The target is a DUF4180 domain-containing protein from Bacteroidota: MKEKTIISHKNDGLTFLEIRSEEQFINNVQDVPDLFGELYGQYYDGIILYERNITPDFFDLQTKLAGEILQKFSNYRIRLVIVGDWSKYTSRSLEAFICESNRGKTVNFSSSPTEALELLSRIN

The starting binder is a nanobody, numbered sequentially along its chain: EVQLVESGGGLVQPGRSLTLSCAASGFTLEFSLSGWYRQAPGKQRELVAAIVDESTNYADSVKGRFTISRDNAKNSIYLQMNSLRPEDTALYYCAARLGGPDAPYWGQGTQVTVSS

All structures and binding outcomes described here are computed predictions, not measurements.

Is F31L/A50F something I'd regret ordering? Probably, since predicted binding gets worse, and the starting design stays the reference (the best design so far). Binder Phe31 lies against target Asn75 and Tyr76, and binder Ala50 against target Tyr40. The variant cannot be placed reliably on the target. Phenylalanine may crowd Tyr40, or leucine may be a poor substitute for the ring at position 31.

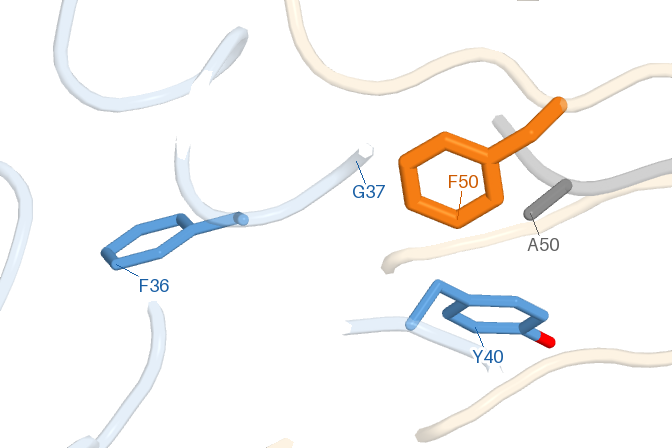
A50F beside target Phe36, Gly37 and Tyr40, with the old side chain gray, the new one orange and target residues blue. Here and below, any dashes link polar atoms that lie close in one sampled model; some don't hold up in repeat predictions, and the text doesn't count them.

Could D53V/N57L boost affinity for the target? No, it is predicted to reduce binding sharply. In the reference, binder Asp53 forms a salt bridge with target Lys72, and binder Asn57 hydrogen-bonds to the backbone of target Gly37. Hydrocarbon side chains can do neither, which may be why no dependable binding mode emerges.

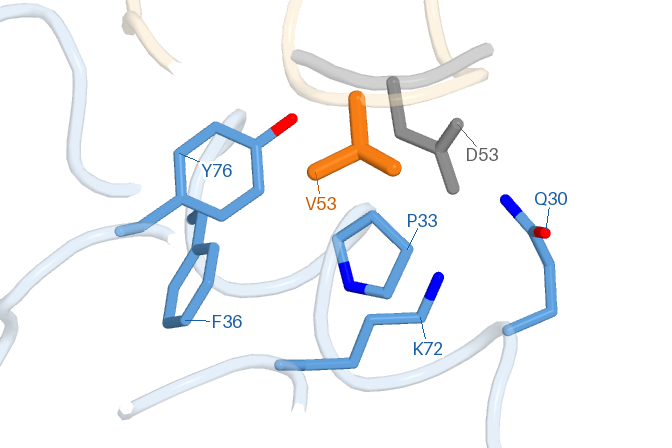
D53V near target Pro33, Lys72 and Tyr76.

Does F31Y/L98R help, hurt or make no difference? It helps predicted binding and becomes the reference. Binder Tyr31 keeps phenylalanine's contacts with target Asn75 and Tyr76. Binder Arg98 only grazes the target and loses leucine's backbone hydrogen bond to target Arg77. Meanwhile, binder Asp102 trades a hydrogen bond to target Tyr43 for a salt bridge with Arg77. That pairing may explain the gain, though neither replacement can be credited alone.

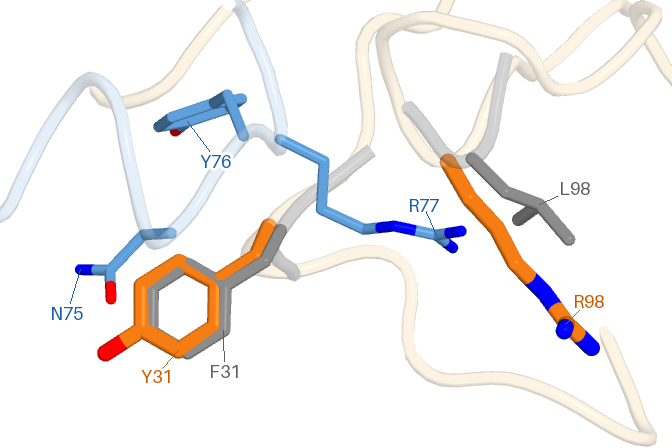
F31Y/L98R with target Asn75, Tyr76 and Arg77.

Is L33I/D53E an upgrade? No, it is more of a predicted sidegrade, so the reference stands. Binder Ile33 touches target Tyr40 and Tyr76 as leucine does, and adds target Phe36. Binder Glu53 keeps the salt bridge to target Lys72 and hydrogen-bonds to Tyr76 through its side chain instead of its backbone. Both replacements preserve the local chemistry, which probably accounts for the level result.

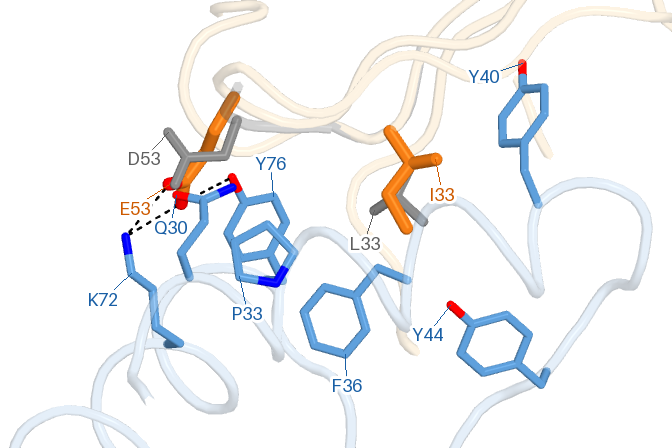
L33I/D53E among target Phe36, Tyr40, Lys72 and Tyr76.

Suppose S32D/S55G were present. Would the nanobody become a poorer binder? Yes, a far poorer one in the prediction, with no trustworthy bound arrangement. Binder Ser32 only brushes target Tyr76, but binder Ser55 hydrogen-bonds to target Gln30 and Asp34. Losing that hydroxyl to glycine is a plausible cause, although the new charge at position 32 could contribute.

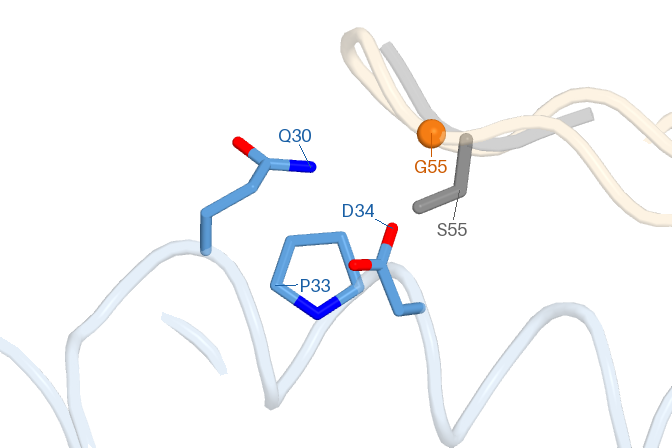
S55G beside target Gln30, Pro33 and Asp34.

Would you keep the G100W/P104I variant or drop it? Either would do, as predicted binding hardly shifts, and it is not carried forward. Binder Trp100 retains glycine's backbone hydrogen bond with target Arg77 and also reaches target Leu14 and Arg79. Binder Ile104 rests on target Tyr43, as proline does. Extra contact here seems to bring little net benefit.

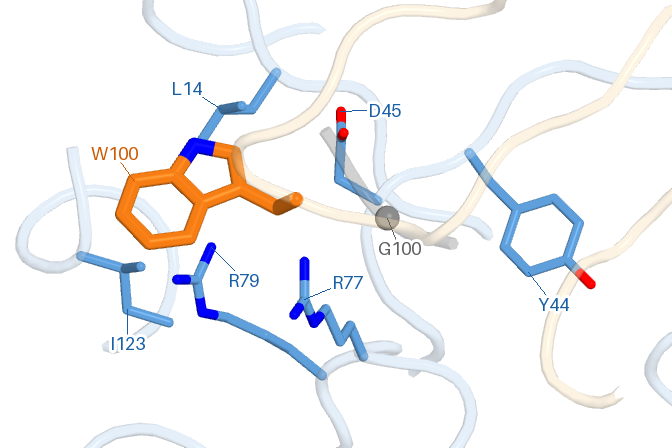
G100W near target Leu14, Arg77 and Arg79.

Would I regret ordering L33I/R97G? Probably, because modelled binding weakens. Binder Ile33 still meets target Tyr40 and Tyr76, but glycine gives up binder Arg97's packing against target Tyr43 and its hydrogen bond to the backbone of target Tyr44. Binder Asp102 also loses its salt bridge, while binder Arg98 gains one with target Asp45. Since L33I is tolerated alongside D53E, R97G is the likelier cause.

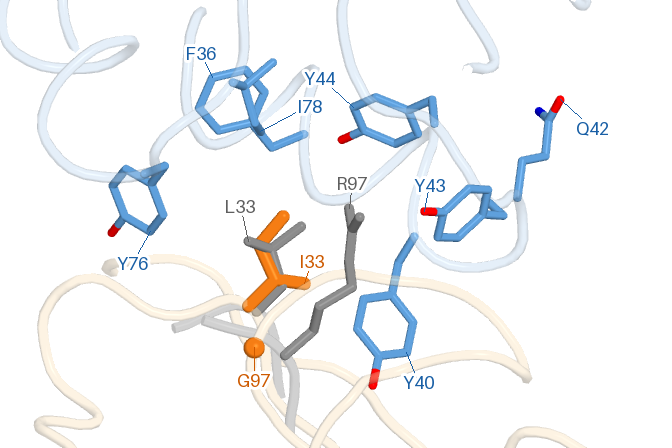
L33I/R97G with target Tyr40, Tyr43, Tyr44 and Tyr76.

Could Y31K/D102G strengthen binding? No, it is expected to weaken it. Binder Tyr31 covers target Asn75 and Tyr76, whereas lysine scarcely reaches Tyr76. Binder Gly102 makes a backbone hydrogen bond to target Tyr43 but cannot keep aspartate's salt bridge with target Arg77. The missing ring, the missing charge or both could be responsible.

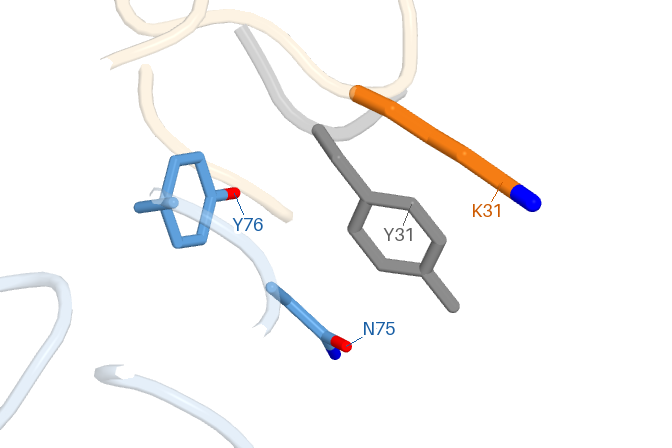
Y31K beside target Asn75 and Tyr76.

How does P101R/A103G rate: helpful, harmful or neutral? It is predicted to help, and becomes the reference. Binder residue 101 only skims the target before and after, and residue 103 has no stable contact in either form. However, binder Arg98 now settles against target Tyr76 and Arg77, and binder Gly99 forms a backbone-to-backbone hydrogen bond with Tyr76, while the loop's packing against target Tyr43 is lost. The benefit appears indirect, perhaps from a reshaping of this loop, CDR3.

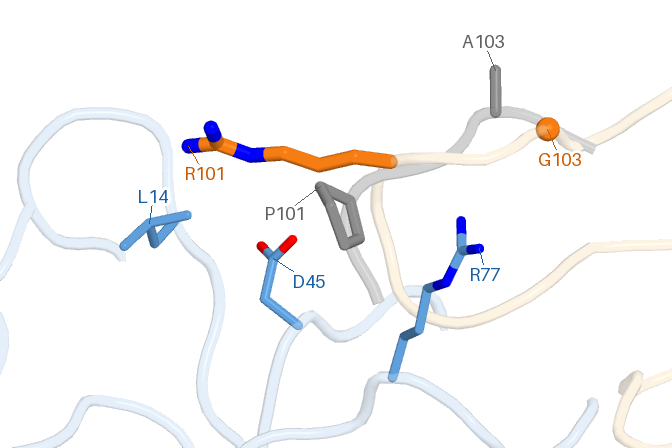
P101R/A103G with target Leu14, Asp45 and Arg77.

Is Y31W/V52I an upgrade? No, it is a computed downgrade. Binder Trp31 touches the same target residues as tyrosine. Binder Ile52 keeps valine's contacts with target Phe36 and Tyr76 but loses target Pro33, and binder Leu33 comes away from target Tyr76 and Ile78. The extra bulk may disturb an already close fit around Tyr76.

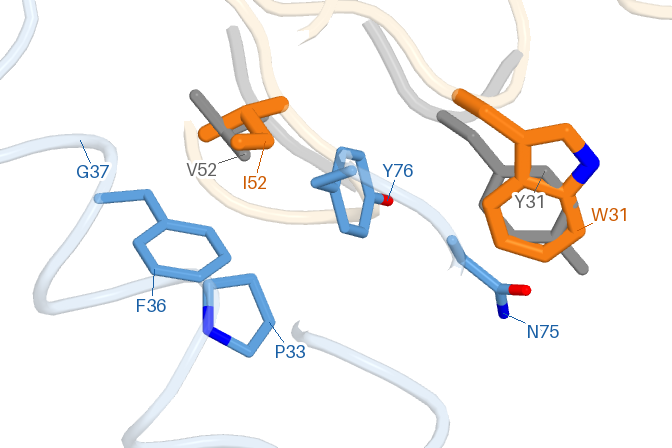
Y31W/V52I among target Pro33, Phe36, Asn75 and Tyr76.

If the nanobody carried L33V/R98K, would it bind more poorly? Yes, according to the prediction. Binder Leu33 spans target Tyr40, Tyr76 and Ile78, while the shorter valine reaches only Tyr40. Binder Lys98 stays against target Arg77 but lacks arginine's contact with Tyr76. Binder Gly35 and Tyr37 also lose hold of Tyr40, suggesting a looser fit around both target tyrosines.

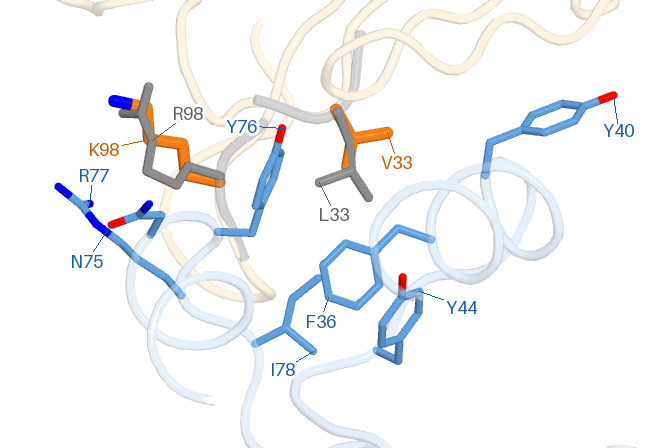
L33V/R98K with target Tyr40, Tyr76, Arg77 and Ile78.

Would you keep S34D/D53E or drop it? Keep it, since predicted binding improves, and it becomes the reference. Binder Glu53 again holds the salt bridge with target Lys72 and uses its longer side chain to hydrogen-bond to target Tyr76. Binder Asp34, like serine, makes only glancing contact with target Tyr40. D53E gives no gain when paired with L33I, so the contacts do not fully explain this improvement.

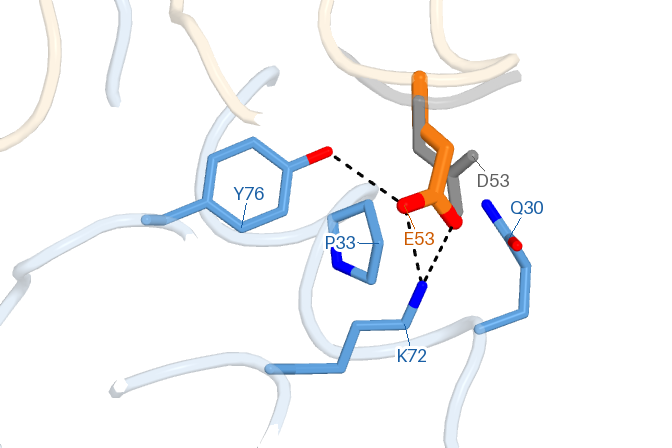
D53E near target Pro33, Lys72 and Tyr76.

Is E53R/R97K an order I'd regret? Very probably, as predicted binding gets much worse. Binder Arg53 puts a positive charge beside target Lys72, losing glutamate's salt bridge and its hydrogen bond to target Tyr76. Binder Lys97 gains hydrogen bonds to the target backbone at Tyr40 and Gln42, where arginine has none. Repulsion at position 53 most likely outweighs those gains.

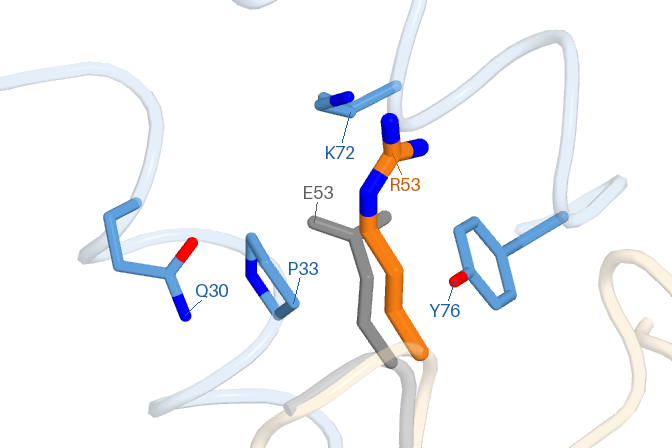
E53R near target Pro33, Lys72 and Tyr76.

Could D34T/R98E boost affinity? No, computed binding falls. Binder residue 34 remains at the fringe of target Tyr40. Binder Arg98 sits close to the like charge of target Arg77, so glutamate might look attractive, yet it forms no salt bridge and loses the packing against target Tyr76 and Arg77. Arginine's reach and flat end group may matter more here than its charge.

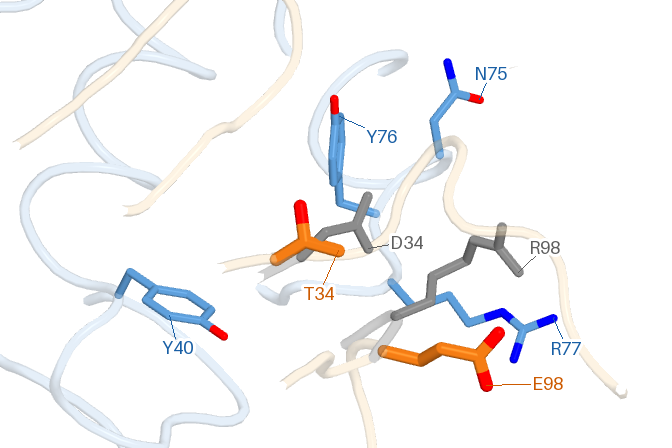
D34T/R98E with target Tyr40, Tyr76 and Arg77.

Does G99Y/R101G help, hurt or leave binding level? It hurts predicted binding. Binder Tyr99 gains contacts with target Tyr44, Arg77 and Ile78 but loses glycine's backbone hydrogen bond with target Tyr76, and binder Arg98 loses its packing. Binder Gly101 gives up light contact with target Leu14 and Asp45. The new ring may displace the loop from a better arrangement.

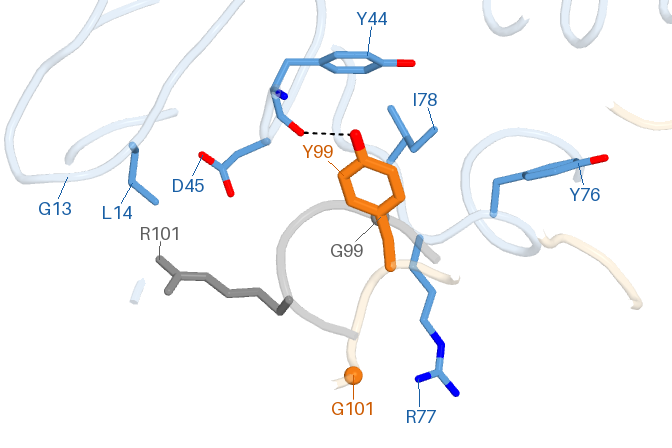
G99Y/R101G among target Leu14, Tyr44, Tyr76, Arg77 and Ile78.

Would S32Y/G99P be an upgrade? No, it is modelled as a downgrade. Binder residue 32 still only brushes target Tyr76. Binder Pro99 lies against target Asp45, Arg77 and Ile78, but the backbone hydrogen bond with Tyr76 disappears, as does binder Gly100's bond to target Tyr43. The Tyr99 variant loses the same bonds, suggesting that this stretch needs glycine's small size or flexibility.

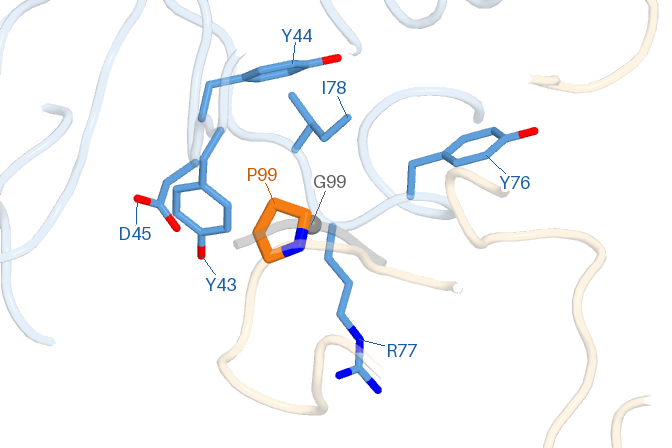
G99P beside target Asp45, Tyr76, Arg77 and Ile78.

Suppose the nanobody had S32V/L33V. Would it be a poorer binder? Yes, it is predicted to be. Binder Val32 is as marginal to the interface as serine, while binder Val33 loses leucine's contacts with target Tyr40 and Tyr76. Both variants containing Val33 fare worse, which suggests that valine is too short, although it is never tested alone.

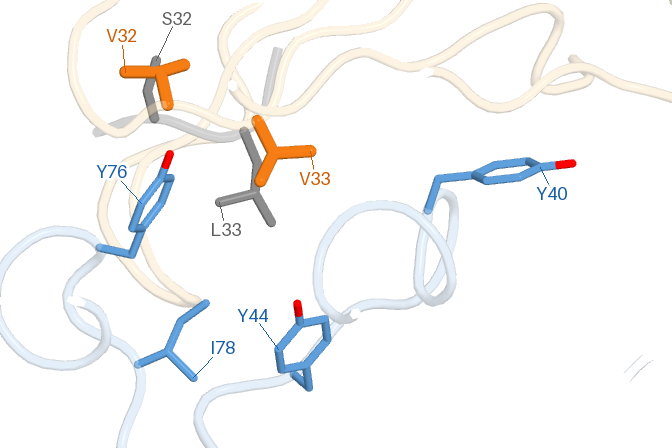
S32V/L33V with target Tyr40, Tyr44, Tyr76 and Ile78.

The best design overall carries F31Y/S34D/D53E/L98R/P101R/A103G. Its interface is modelled with confidence, and it is predicted to bind far better than the starting nanobody.

Its sequence is: EVQLVESGGGLVQPGRSLTLSCAASGFTLEYSLDGWYRQAPGKQRELVAAIVEESTNYADSVKGRFTISRDNAKNSIYLQMNSLRPEDTALYYCAARRGGRDGPYWGQGTQVTVSS

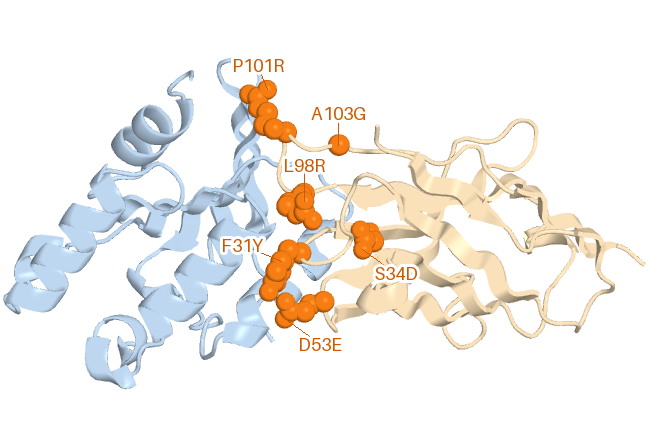
The whole final complex, with the target pale blue, the binder pale orange and the side chains that differ from the start as orange spheres.

For this target, the predictions favor a binder that fits closely around target Tyr40 and Tyr76. Binder position 33 bridges the two and suits leucine or isoleucine. Binder Tyr37, Leu47 and a small Ala50 surround Tyr40, which also hydrogen-bonds to the backbone of binder Gly35, while binder Tyr31 and Val52 flank Tyr76. On the polar side, the favored binder has an acidic residue at 53 to meet target Lys72, serine at 55 against target Asp34, and asparagine at 57 for the backbone of target Gly37. In CDR3 it has Arg98 for packing, Gly99 and Gly100 making backbone hydrogen bonds, and Asp102 paired with target Arg77. Binder Asp34, Arg101 and Gly103 accompany predicted gains despite little direct contact.

The predictions argue against a positive or hydrophobic residue at binder position 53, valine at 33, extra bulk at 50, 52 or 99, lysine or glutamate at 98, and losing the ring at 31 or the polar side chains at 55, 57, 97 and 102. Because the replacements all come in pairs, each of these single-position preferences is an inference.